# Substitutions in a minibinder against a bacterial aldolase

The target is bacterial 4-hydroxy-4-methyl-2-oxoglutarate aldolase.

Target sequence: MTARTALQFSTCDFCDTYKSNEAEHFRVLPPVFKDYGRHLKFAGQVMTVKCYEDNSLVKKAVESAGAGRVLVVDGAGSLRRALLGGNLAAAAERNGWAGIVINGCVRDAAELAVTALGIRALALHPMPTLRADQGQQGVAVFIQGVCVRPGDWLYADADGMVVCAEALHVS

Starting binder sequence: DKRFARAALSYAKRVIKKELGKDFFVNNAEYFKDGGKDFIEVLVTAKNEDGELELFRFIIEVDITYDKDGNAIFKTIKLTKKKL

This is the structural model for those sequences.
Amino acid sequence: MTARTALQFSTCDFCDTYKSNEAEHFRVLPPVFKDYGRHLKFAGQVMTVKCYEDNSLVKKAVESAGAGRVLVVDGAGSLRRALLGGNLAAAAERNGWAGIVINGCVRDAAELAVTALGIRALALHPMPTLRADQGQQGVAVFIQGVCVRPGDWLYADADGMVVCAEALHVS
Amino acid sequence: DKRFARAALSYAKRVIKKELGKDFFVNNAEYFKDGGKDFIEVLVTAKNEDGELELFRFIIEVDITYDKDGNAIFKTIKLTKKKL
């Protein structure tokens, strides 16, 4: 396969639109996330998981139908274990997720890079979490100090990620 | 580069709008060459009759020509639609 050229939206253009408005519903995630997936630009309606060093609910979410949503995982910023690896990323792709954003770590970088999915996380870590069925889904989460709610819309590109209470681009 | 990307996406959106017949949200869109052919792949979310989101993948094989000003002109050779 030859190189792919991303075609859609610019987060910079969205920020140009909202910079003077200071709308409470438009938020920019801090620039601390790295891109691990094949899709360099992605967007979708947010579904949330909140957990701490336990990926049980991440697994449950990616094994369910994504319907073009973006899974936002608040792992409390832990750098001690990976919440997502190659197998779960492949499941997310198969189940129609547009992307996964993790306030925490991921692993299996080579497998993630070829998965047709947007994947953003703080860092790589080779150690996986344990699974003790802990966490919450469908709740408001705080991603590096920014509130992200189920039903928000997330947009990601090379310059960063933005979140809005309404879809910014509908055709 | 930006001019090409805008033209490709605009064209793909028109093709998809005609095929779906309803509003949609673009989750991802990419252009690529494969086997000497040009493709636009688009993932879109649209609501069904019950108001629930559904994901579709469109792959549009295109013929690309350029006008005198260098603007890309697209023509659909083959359209593939899959509900994911």

All structures and binding outcomes here are computed predictions, not measurements.

## Trial 1

Problem: How does N28W, in the binder's first strand, affect recognition of the target?

Solution: Predicted recognition suffers. Binder Asn28 rests against target His39 and hydrogen-bonds to the backbone of target Lys41. With tryptophan, the binder cannot be placed reliably, perhaps because the bulky ring cannot reproduce that bond. The starting design remains the baseline.

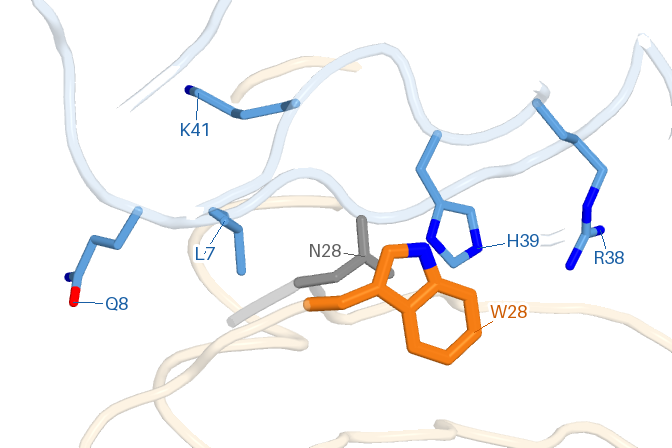
N28W, with the old side chain gray, the new one orange, and target residues including His39 and Lys41 blue. The close-ups each come from a single predicted structure, whose polar contacts are dashed; the text goes by what most predictions agree on, which may be fewer bonds.

## Trial 2

Problem: Do N28D and the third-strand substitution L53R together improve affinity?

Solution: No, predicted affinity drops sharply, and the bound arrangement becomes uncertain. Aspartate lacks asparagine's hydrogen-bond donor, while arginine puts a charge where binder Leu53 meets target Gln45. Either could be responsible.

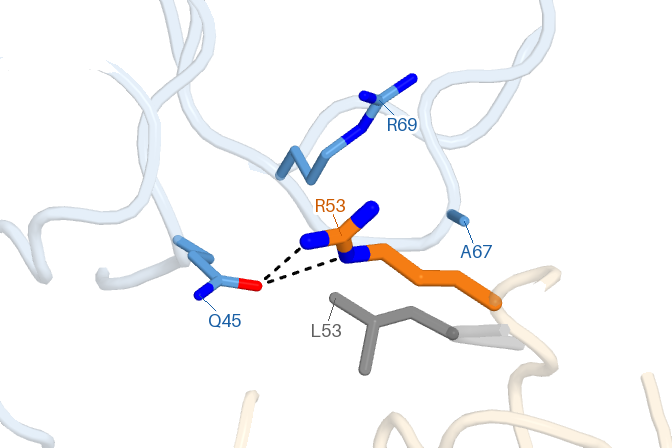
L53R beside target Gln45, Ala67 and Arg69.

## Trial 3

Problem: If we make K17P in the binder's first helix, do we lose affinity?

Solution: Yes, modelled affinity falls steeply. Binder Lys17 only grazes target Ser171, yet the variant has no dependable placement. Proline probably disrupts the helix, since it lacks a backbone amide hydrogen.

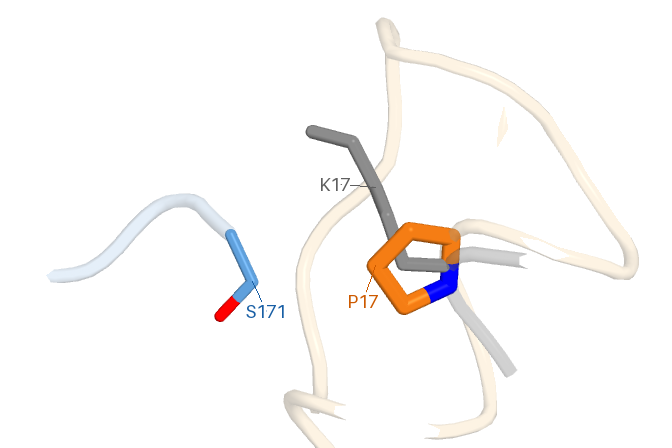
K17P, overlaid on the earlier design's pose, near target Ser171.

## Trial 4

Problem: What happens to binding with L9Q in the first helix and F24M in a loop?

Solution: Predicted binding gets weaker. Binder Leu9 lies against target Leu7 and Gln8, and binder Phe24 touches target Ser171, sharing a backbone hydrogen bond. The variant's position is uncertain. Polar glutamine may suit Leu7 poorly, but the two effects cannot be separated.

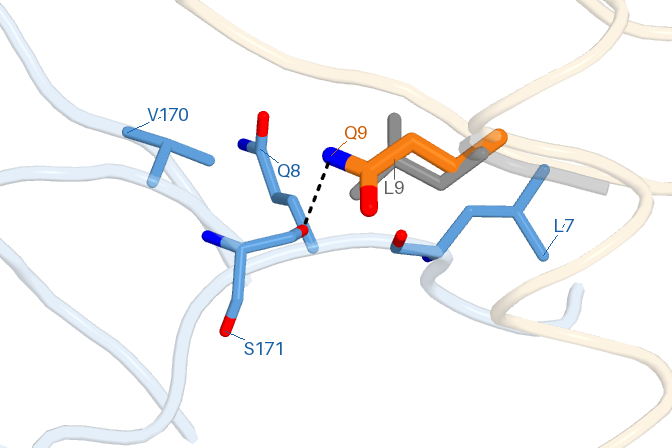
L9Q with target Leu7, Gln8, Val170 and Ser171.

## Trial 5

Problem: Does K17R leave binding better or worse than the baseline?

Solution: Neither; predicted binding looks about equal. Arginine keeps the positive charge, suits a helix and, like lysine, only brushes target Ser171. Binder Lys13 gains contact with that serine, to no evident benefit. The substitution is not kept.

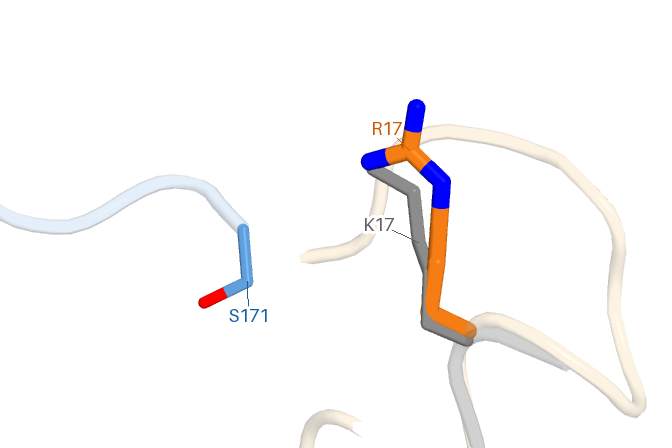
K17R near target Ser171.

## Trial 6

Problem: What is the expected effect of Y11H in the first helix plus L55M in the third strand?

Solution: They are expected to enhance binding greatly. Binder position 11 has no stable target contact before or after. Binder Leu55 touches target Ala67, Gly68 and Gly96; Met55 gives up Ala67 but adds Trp97 and Ala98. Binder Glu41 also gains a salt bridge to target Arg38.

Methionine's longer, flexible chain may fit these loops better, though this trial alone cannot assign credit. Both substitutions enter the baseline.

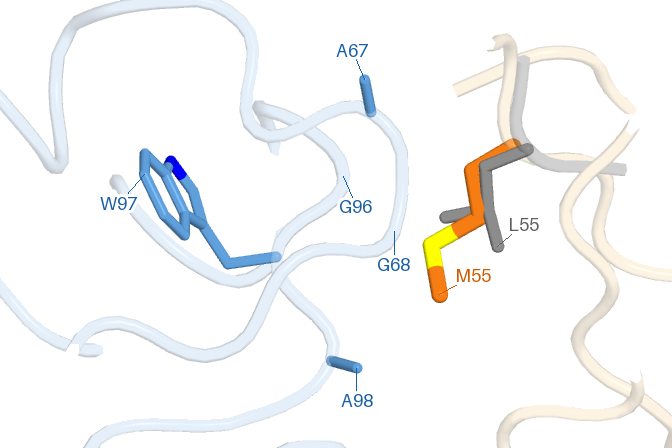
L55M among target Ala67, Gly68, Gly96, Trp97 and Ala98.

## Trial 7

Problem: What does K33F, in the first strand, do to recognition?

Solution: Predicted recognition improves. Binder Lys33 skims target Thr2 and Ala3, and Phe33 skims only Ala3, so direct contact explains little. Changes elsewhere may matter more: binder Glu30 now touches target Leu40 and hydrogen-bonds to its backbone, and binder Leu43 meets target His39, although contacts with target Ser171 and Gly44 are lost. K33F is carried forward.

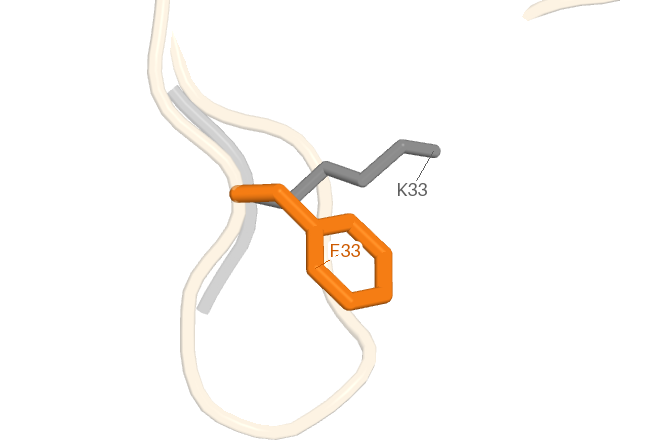
K33F, with no target residue close enough to draw.

## Trial 8

Problem: Does L9Y improve this binder's affinity?

Solution: No, computed affinity drops. Tyrosine still reaches target Leu7 and Gln8 from the helix, but a backbone hydrogen bond to Gln8 shifts from binder Val26 to Asn27. Leucine may simply fit best here, which would also agree with trial 4.

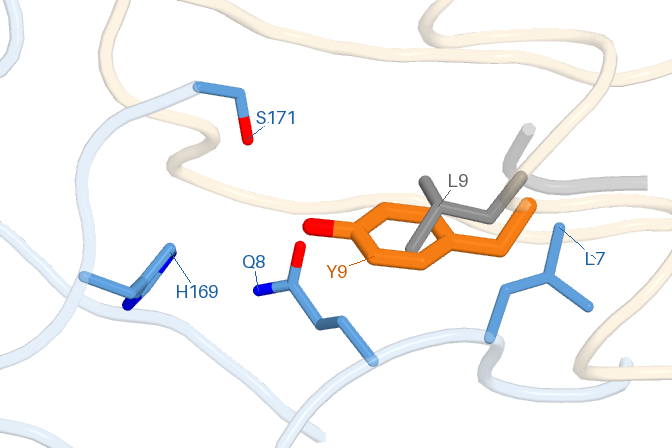
L9Y with target Leu7, Gln8, His169 and Ser171.

## Trial 9

Problem: If we make N28Y, do we lose affinity?

Solution: Yes, predicted affinity falls a long way. Binder Tyr28 still touches target His39, and its backbone bonds to target Gln8, but the hydrogen bond to target Lys41 disappears. Binder Glu30 also loses target Leu40. Together with trials 1 and 2, this suggests that the site favors asparagine's compact amide.

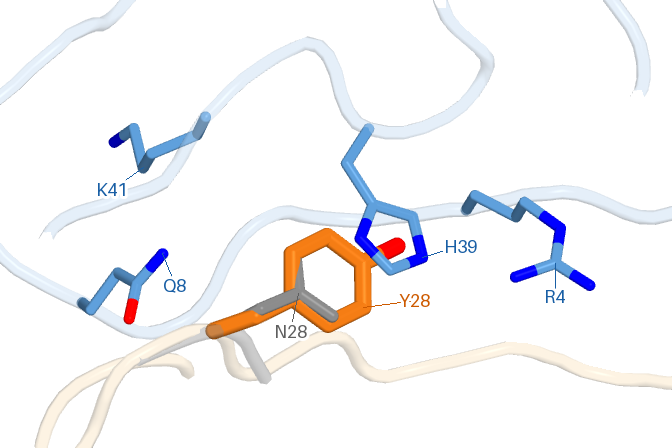
N28Y with target Arg4, Gln8, His39 and Lys41.

## Trial 10

Problem: What happens to binding if we go with F25P in the first strand?

Solution: Modelled binding gets much weaker. Binder Phe25 nestles against target Ala43, Trp153 and Tyr155, whereas the proline variant yields no trustworthy complex. Proline removes the aromatic ring from this largely hydrophobic patch and probably distorts the strand too.

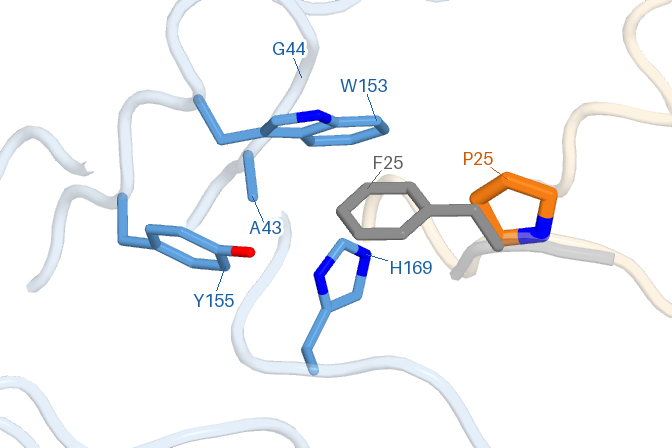
F25P facing target Ala43, Trp153 and Tyr155.

## Trial 11

Problem: Is binding better or worse than the baseline with A5L in the first helix?

Solution: It is predicted to be far worse. Binder Ala5 touches target Leu7, and leucine adds target Thr5. However, binder Val26 loses its hold on target Gln8, and binder Ala29 no longer packs against Leu7. The larger side chain seems to crowd the neighboring strand's fit.

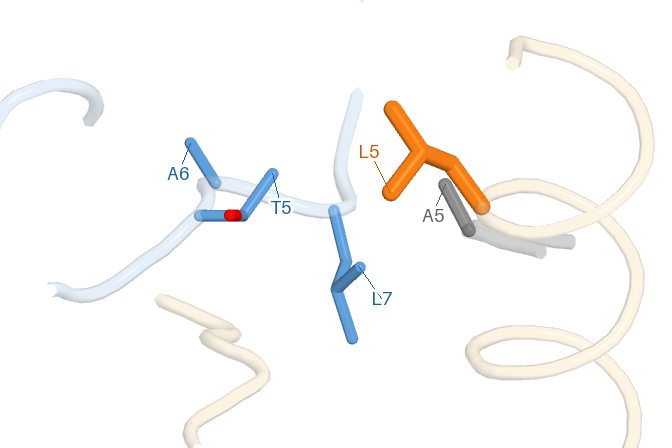
A5L beside target Thr5, Ala6 and Leu7.

## Trial 12

Problem: What is the expected effect of the reversion M55L?

Solution: It is expected to diminish binding greatly. Leucine regains target Ala67 but loses Trp97 and Ala98. The salt bridge from binder Glu41 to target Arg38 goes too, as does binder Glu30's hold on target Leu40. Because binder His11 stays, this isolates position 55 and supports methionine as the main source of the gain in trial 6.

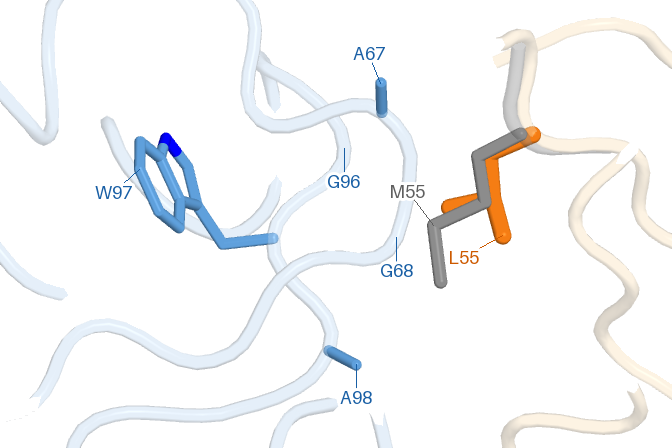
M55L among target Ala67, Gly68, Gly96, Trp97 and Ala98.

## Trial 13

Problem: How do I40R in the second strand and L84M at the binder's C-terminus affect recognition?

Solution: Predicted recognition suffers badly. Binder position 40 trades a faint contact with target Leu7 for one with Thr5. Binder Leu84 sits against target Gly96, while Met84 only grazes Glu93, Arg94 and Gly96. Binder Ala5 and Ala8 also lose target Leu7. The new charge may disturb that hydrophobic cluster, but neither substitution is tested alone.

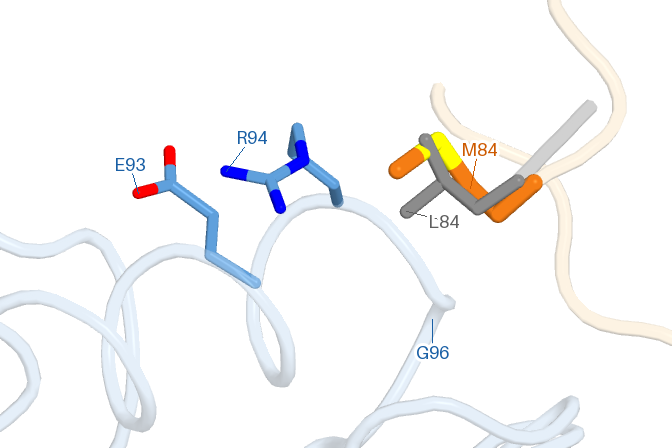
L84M near target Glu93, Arg94 and Gly96.

## Trial 14

Problem: Does K13F, in the first helix, improve affinity?

Solution: No, predicted affinity drops substantially. Binder Lys13 lightly touches target Val170, and phenylalanine finds no lasting partner. Binder Leu9, Val26 and Leu43 lose their packing against target Leu7, Gln8 and His39, respectively. Despite new backbone hydrogen bonds to Gln8, the interface appears to shift unfavorably, for reasons the contacts leave unclear.

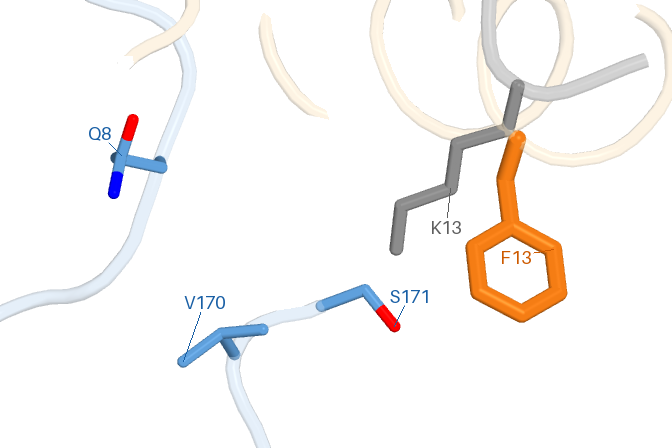
K13F with target Gln8, Val170 and Ser171.

## Trial 15

Problem: If we make L43F in the second strand, do we lose affinity?

Solution: No, we are predicted to gain it. Both side chains contact target His39, but phenylalanine's flat ring may pack better against the histidine. The gain comes even though binder Arg57 now lies near the similarly charged target Arg38. L43F is kept.

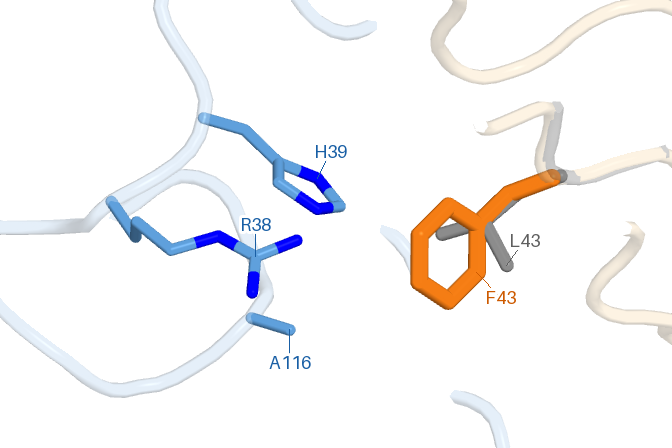
L43F with target Arg38, His39 and Ala116.

## What this target wants from a binder

The best design carries Y11H, K33F, L43F and L55M. It is predicted to bind far better than the starting design, with a confidently modelled interface.

Final binder sequence: DKRFARAALSHAKRVIKKELGKDFFVNNAEYFFDGGKDFIEVFVTAKNEDGELEMFRFIIEVDITYDKDGNAIFKTIKLTKKKL

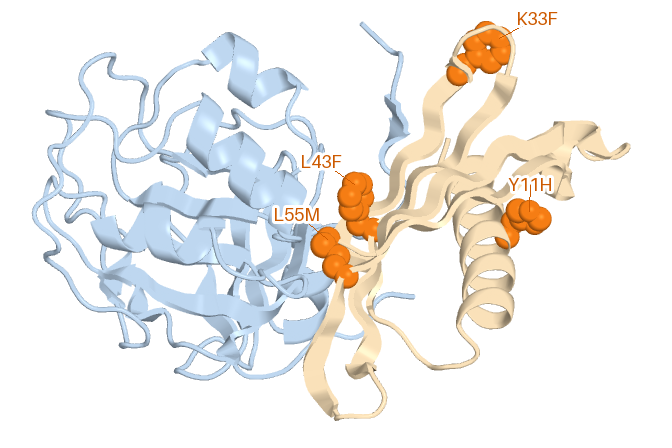
The final complex, with the target pale blue, the binder pale orange and side chains that differ from the start as orange spheres.

The predictions favor a first strand that hydrogen-bonds to the target backbone, with binder Asn27, Ala29 and Tyr31 pairing with target Ala43, Leu7 and Thr5. Along it, they favor aromatic Phe25 against target Trp153 and Tyr155, and the small amide of Asn28 at target Lys41. Binder Phe33 helps too, apparently indirectly.

Around that strand, they favor flexible methionine at binder position 55, reaching target Trp97 and Ala98, and an aromatic ring at position 43 against target His39. Binder Ala5, Ala8 and Leu9 give target Leu7 a close, nonpolar setting, while acidic binder Glu30 and Glu41 complement the basic patch of target Arg4 and Arg38.

In the binder, the predictions disfavor proline at positions 17 and 25, extra bulk at 5, 9 and 28, phenylalanine at 13 and leucine at 55. Arginine at 40 or 53 is also suspect, though each appears only alongside another substitution.